# Reading the interface of a minibinder against ribosomal protein bL17

The starting design was a 91-residue helical minibinder, modelled against a mostly helical face of large ribosomal subunit protein bL17 from the Bacteroidota/Chlorobiota group. Nothing here was measured: every structure and every effect is a prediction.

Target sequence: MRHRVKGRKLKRTHSHRNALLKNLAGSLFLHKRIETTLAKAKELRSFAEPLITRARKGTLHDQRIVMSVLRNKEAAKELFRSVVPQVGERKGGYTRVVRTGIRLGDAAQMAIIELVDYNEAANQLAQARQEAREAAAQTKKEKDAEKASAGA

Starting binder: DDDFEIDDEELRKEVRRVLKRIKKRFPDLSDEQVKAARKLLESMTYFAYWFRDEEDPDFVSRILKKRIAKINKEEVSPEIKKAILKILLEQ

Predicted structure:
Amino acid sequence: MRHRVKGRKLKRTHSHRNALLKNLAGSLFLHKRIETTLAKAKELRSFAEPLITRARKGTLHDQRIVMSVLRNKEAAKELFRSVVPQVGERKGGYTRVVRTGIRLGDAAQMAIIELVDYNEAANQLAQARQEAREAAAQTKKEKDAEKASAGA
Amino acid sequence: DDDFEIDDEELRKEVRRVLKRIKKRFPDLSDEQVKAARKLLESMTYFAYWFRDEEDPDFVSRILKKRIAKINKEEVSPEIKKAILKILLEQ
Repeated sequence: MRHRVKGRKLKRTHSHRNALLKNLAGSLFLHKRIETTLAKAKELRSFAEPLITRARKGTLHDQRIVMSVLRNKEAAKELFRSVVPQVGERKGGYTRVVRTGIRLGDAAQMAIIELVDYNEAANQLAQARQEAREAAAQTKKEKDAEKASAGA
Repeated sequence: DDDFEIDDEELRKEVRRVLKRIKKRFPDLSDEQVKAARKLLESMTYFAYWFRDEEDPDFVSRILKKRIAKINKEEVSPEIKKAILKILLEQ
């Protein structure tokens, strides 16, 4: 007569894509920036940012989700220990994807994905670009308004 | 497969055990205060579990202190938070 031999252990996800995405998220939280293809970086952004939001909220349910998704104790520890305090009051937009060029072997568009609160130089450049766009937009509005009133 | 997470029954048992000690220490808690303490305990107990194999007790203490300090619910007094922290660090 046989004893019980098999549990539900075989019902774990076996998706290689899911495992790669989990590993990339772990690397992102541990290293704060990583290089990958543009497509992977965009997918990783959609995957990682909800995890940061859940870690900030920190209910039991949120903690279970973070741990089950990452499956990497050190990455989860780093997310809660360092990333959550560093993002502070920010409510979204925790990552930035920056194109870095074409990889020669397969011509893949490459990118860096990084946690925005760990790159002050890039934050300053992005702010300067935004201010320049807003200034240009305001000048265009003023020019268009002057044209409209000048028809008298 | 790894036993990476505490199962729900084990978590509920541990929360009940700690809550019983809290209720003995603070016998005049309202139902709202008990409910709030239970939710805090659920979050803190699960959090403590995944750091259970951490050998640096100062790291575990620091992480739990930071976590409980972010709880700003008025239903759980500083004295109750301190008692919860003490009990969790004994384990």

The binder's helix 2 ran through the middle of the site, laying Y46, F47, W50 and F51 across a target surface that included L60, Q63, M67, K77 and F80. Helix 3 reached target R81, the N-terminal loop lay by target M67, and acidic side chains paired with target R64, K73 and K77. Each candidate was made from the best design at that point, called the parent, and compared with it.

## The N-terminal loop and the end of helix 2

F4→W enlarged a binder loop residue that rested on target M67 and K73. The mutation was expected to help, and it was carried forward. W4 hydrogen-bonded to the backbone of target M67 and lay against R71 and N72. Tryptophan offers a broader ring and an NH donor that phenylalanine lacks, either of which may have anchored the loop.

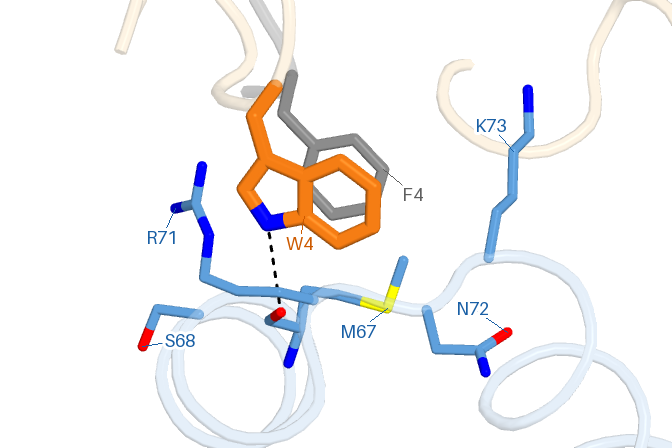
F4→W, with the old side chain in gray, the new one in orange, and target M67, S68, R71, N72 and K73 in blue. Throughout, dashed lines are the polar contacts of just the one model drawn; some don't hold up in repeat predictions, and the text doesn't count them.

F51→G removed a helix 2 ring that touched target K73, A76 and K77. The result was a large predicted loss, with no reliable placement of the binder. Glycine probably both uncovered the lysines' hydrocarbon stems and loosened the helix.

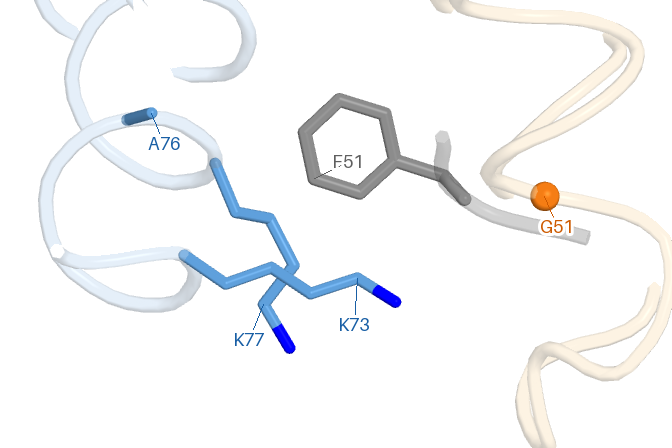
F51→G, overlaid on the parent's pose beside target K73, A76 and K77.

W4→E + F51→E put acids in place of two binder rings, one by target M67, R71 and N72, the other by target K73, A76 and K77. This pair was predicted to destabilize the complex severely. No convincing binding mode emerged, suggesting that opposite charge could not replace aromatic packing even on this basic surface.

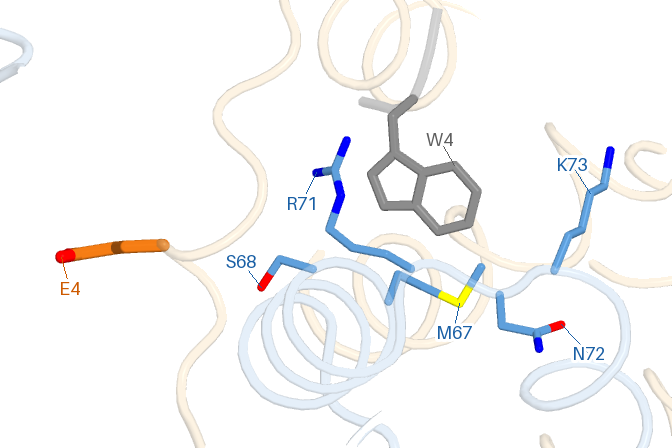
W4→E, overlaid on the parent's pose near target M67, R71, N72 and K73.

F51→L offered an aliphatic side chain where the ring met target K73, A76 and K77. It was expected to hurt badly, and the binder's position became uncertain. Since leucine is hydrophobic and suits helices, the site seemed to need phenylalanine's size or flat face.

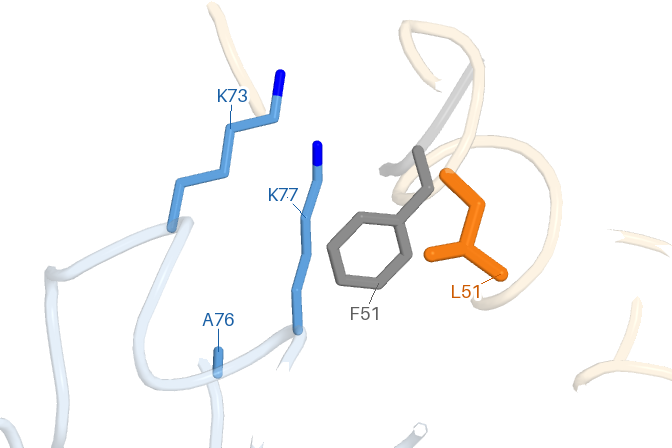
F51→L beside target K73, A76 and K77.

## Around target K77 and R81

E54→Q + F59→Y neutralized a binder loop residue salt-bridged to target K77 and added a hydroxyl to the helix 3 ring lying on target K77 and R81. A large predicted loss followed, leaving no dependable pose. Losing the charge pair was a plausible cause, but the two effects could not be separated.

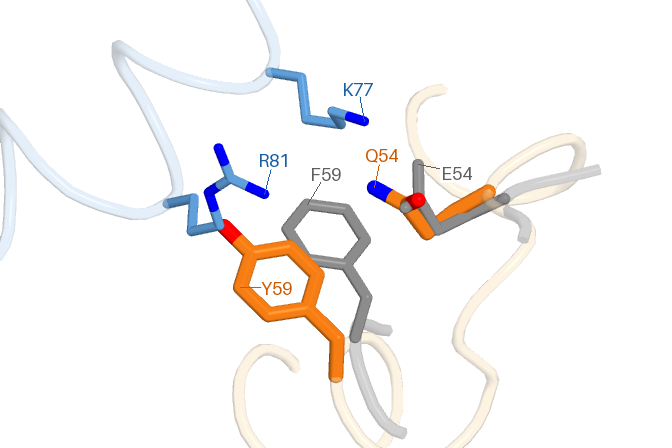
E54→Q + F59→Y, superimposed on the parent's pose with target K77 and R81.

F59→W changed only that ring over target K77 and R81. It was predicted to stabilize the complex, and this candidate became the parent. W59 kept the same partners, while binder F47 picked up target Q63 and binder E42 eased away from target L60. The larger ring may have covered the long lysine and arginine side chains more fully.

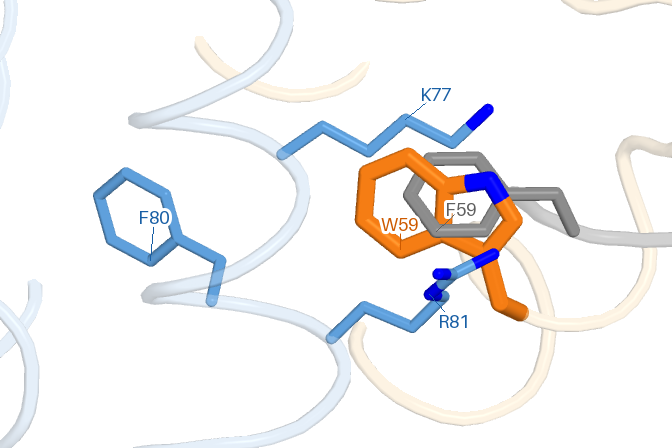
F59→W among target K77, F80 and R81.

E54→L + W59→Y replaced the binder's acidic partner for target K77 and its tryptophan on target K77 and R81. Together they were expected to hurt greatly, and the binder could not be placed with confidence. Once again, the missing salt bridge, the tyrosine or both could have been responsible.

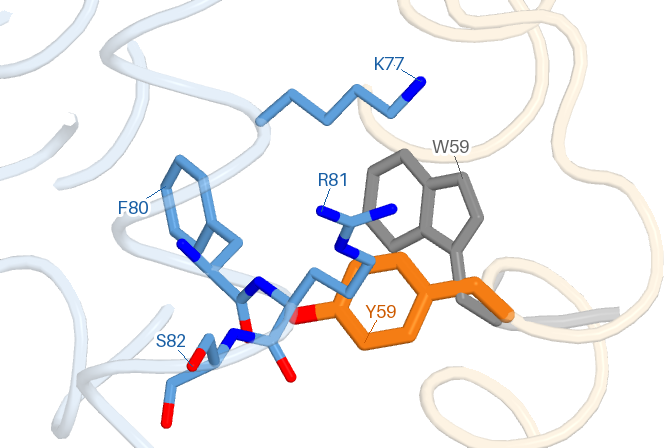
W59→Y, superimposed on the parent's pose with target K77, F80, R81 and S82.

W4→T + W59→Y exchanged two binder tryptophans, the first touching target M67, R71, N72 and K73, the second target K77 and R81. This gave a predicted loss. T4 reached only target K73, and Y59 hydrogen-bonded to target R81, so reduced packing was a likely cost. With binder E54 intact, this Y59 candidate still held a pose, hinting that the salt bridge had mattered in the earlier pairs.

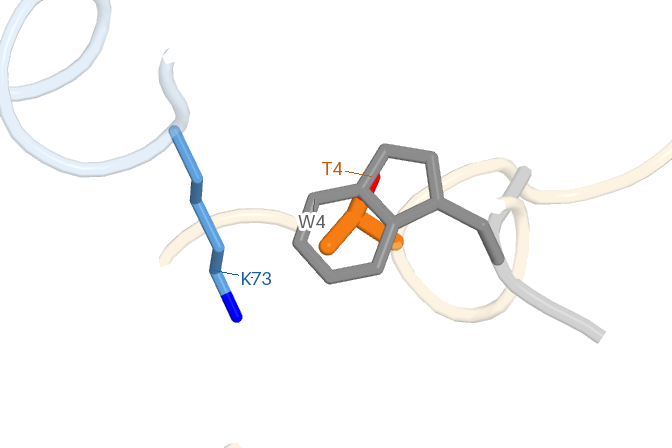
W4→T beside target K73, with the parent laid onto the new pose.

## The patch around target L60 and M67

L11→G + I63→P altered a helix 1 leucine that sat on target L60 and a helix 3 isoleucine that grazed target F80 and P85. The candidate was predicted to destabilize the complex sharply. No trustworthy pose remained; both new residues disfavor helices, so the binder's own fold may have suffered.

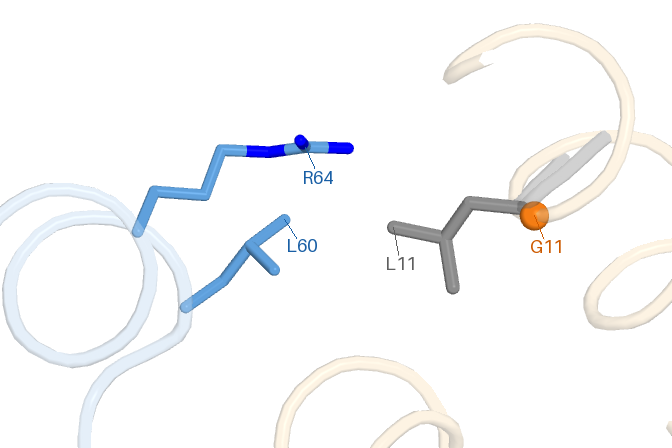
L11→G, overlaid on the parent's pose near target L60 and R64.

E42→L + W50→L changed two helix 2 residues: a glutamate that brushed target L60, and a tryptophan against target M67 and K73. The pair brought a predicted gain and passed into the parent. L42 packed against target L60, while L50 retained the contact with target M67 and the backbone hydrogen bond to K73. Binder W4 lost its hydrogen bond to the target. Matching leucines to nonpolar neighbors plausibly helped, though neither mutation was tested alone.

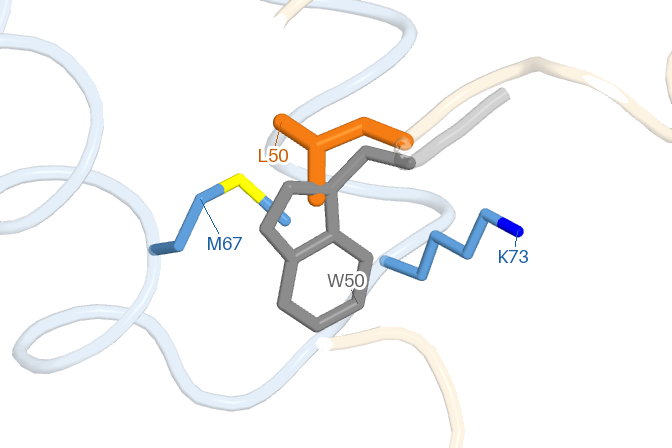
W50→L beside target M67 and K73.

E5→M + L42→E removed a binder loop acid paired with target R64 and restored glutamate opposite target L60. The combination was expected to hurt. M5 only skimmed target R71, and E42 still touched target L60. The cost could have come from the broken salt bridge, from a charge against leucine, or from both.

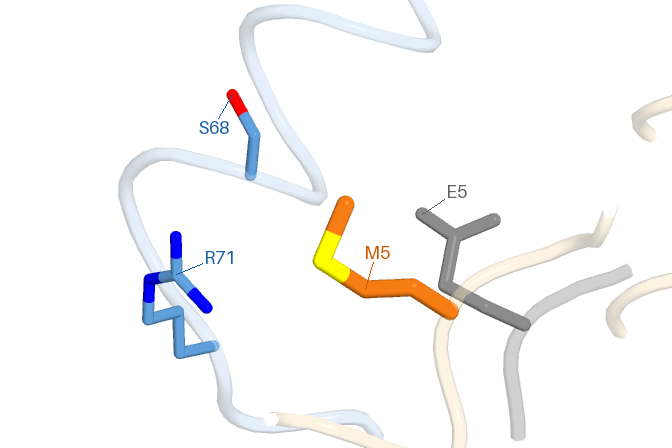
E5→M near target S68 and R71, with the parent laid onto the new pose.

## The center, around target Q63

Y46→N shortened a helix 2 residue that spanned target L60, Q63, R64 and M67. The predicted loss was large. N46 touched target L60 and hydrogen-bonded to Q63, but binder E5 and I6 both lost their links to target R64. The tyrosine may therefore have helped position that arginine as well as covering the patch.

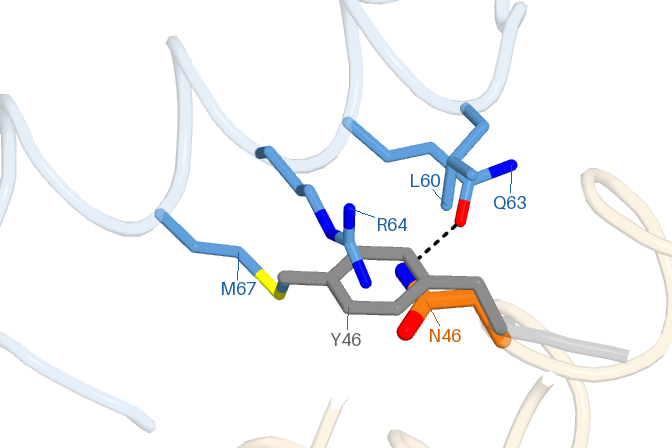
Y46→N among target L60, Q63, R64 and M67.

Y46→F deleted just the hydroxyl from the ring on those same target residues. It was predicted to destabilize the complex strongly. The binder shifted: F46 kept target L60, Q63 and M67 but left R64, and binder E5 switched from target R64 to R71. The hydroxyl apparently helped set the binder's position, although no hydrogen bond from it had been identified.

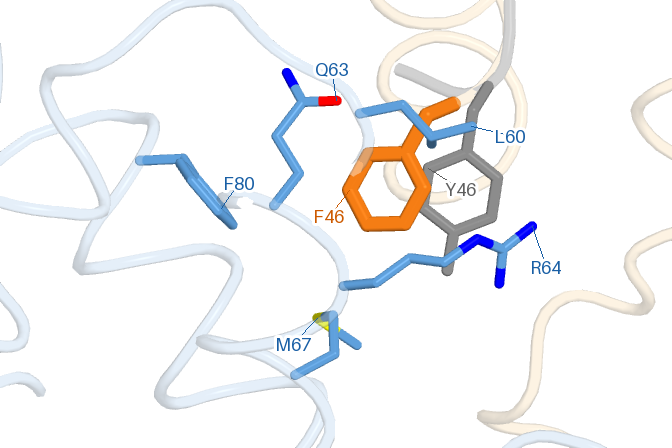
Y46→F with target L60, Q63, R64, M67 and F80.

S43→A + R67→N changed two binder residues that hydrogen-bonded to target Q63: S43 on helix 2, which used its backbone and also touched target T59, and R67 on helix 3. This candidate was expected to hurt a great deal. A43 preserved the serine's contacts, whereas N67 had no lasting hold on the target, pointing to the lost reach of arginine as the likelier cause.

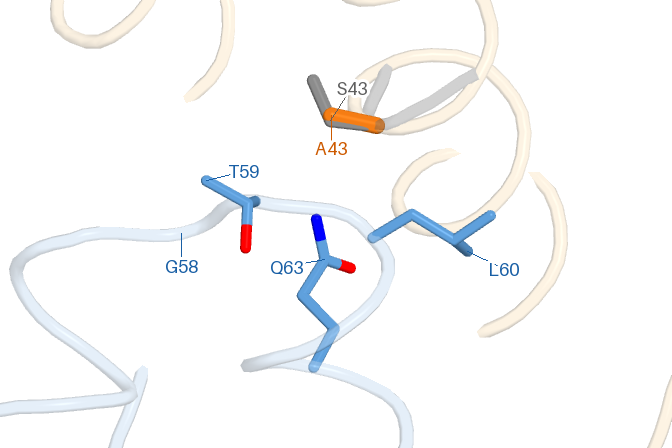
S43→A beside target G58, T59, L60 and Q63.

D2→P + S43→A combined the same serine mutation, by target T59 and Q63, with replacement of a binder loop aspartate that scarcely met target R71. A predicted gain resulted, and both mutations were kept. P2 made no steady contact and A43 matched the serine's, so contacts did not explain the gain. Proline might have stiffened the loop, or alanine steadied the helix. The result also cast more suspicion on R67→N in the previous candidate.

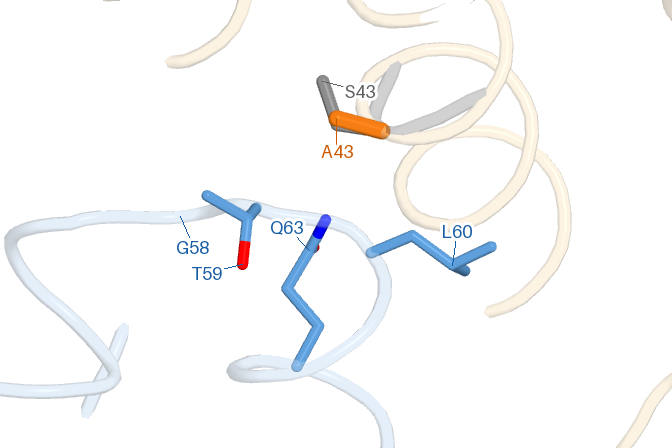
S43→A, from the pair with D2→P, beside target G58, T59, L60 and Q63.

Y46→M substituted a flexible side chain for the ring over target L60, Q63, R64 and M67. The outcome was a large predicted loss. M46 reached the same residues, but contacts rearranged farther along: binder L50 lost its hydrogen bond to target K73, F51 left that lysine, and W59 left target K77. Tyrosine's particular shape probably mattered beyond which neighbors it touched.

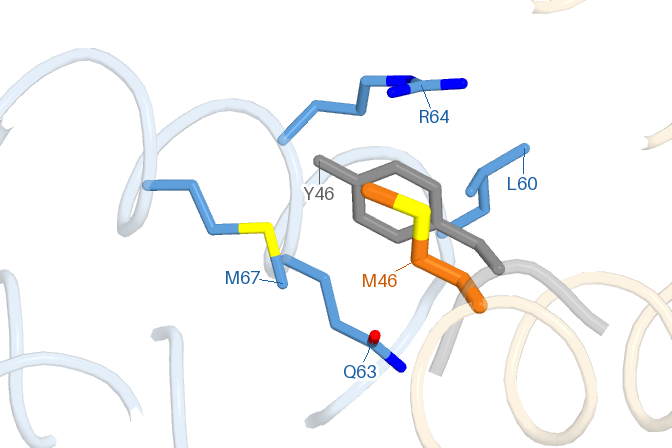
Y46→M among target L60, Q63, R64 and M67.

## The interface as a whole

The best design carried D2→P + F4→W + E42→L + S43→A + W50→L + F59→W. It represented a large predicted gain over the start, with a confidently modelled interface.

Final binder: DPDWEIDDEELRKEVRRVLKRIKKRFPDLSDEQVKAARKLLLAMTYFAYLFRDEEDPDWVSRILKKRIAKINKEEVSPEIKKAILKILLEQ

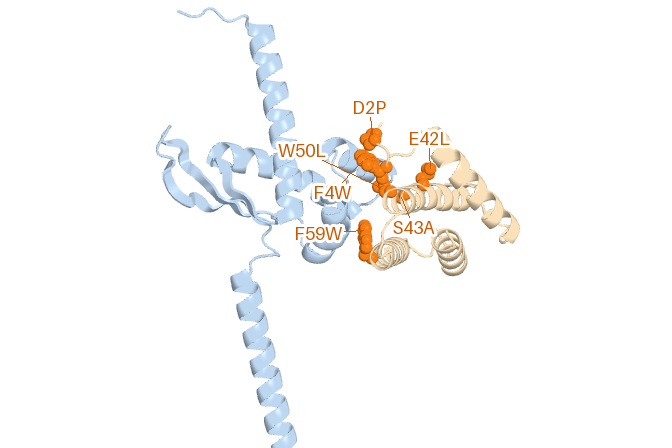
The final complex, with the target in pale blue, the binder in pale orange and the side chains that differ from the start as orange spheres.

The predictions favored a binder with tyrosine at 46, across target L60, Q63, R64 and M67, and phenylalanine at 51, against target K73, K77 and F80. Every replacement tried at either position came with a large predicted loss. Tryptophans at binder positions 4 and 59 suited the flanks, and each was expected to help on its own. Leucines at 42 and 50, facing target L60 and M67, were supported only as a pair, as were proline at 2 and alanine at 43. Binder F47, on target Q63 and F80, was never varied.

Around that core, the favored design kept binder E5 and D8 paired with target R64, binder E54 with target K77, and binder R67 with target Q63, although none was mutated alone. The predictions argued against candidates that removed such polar links, traded the rings at 4 and 51 for acids, or put glycine or proline into the interface helices.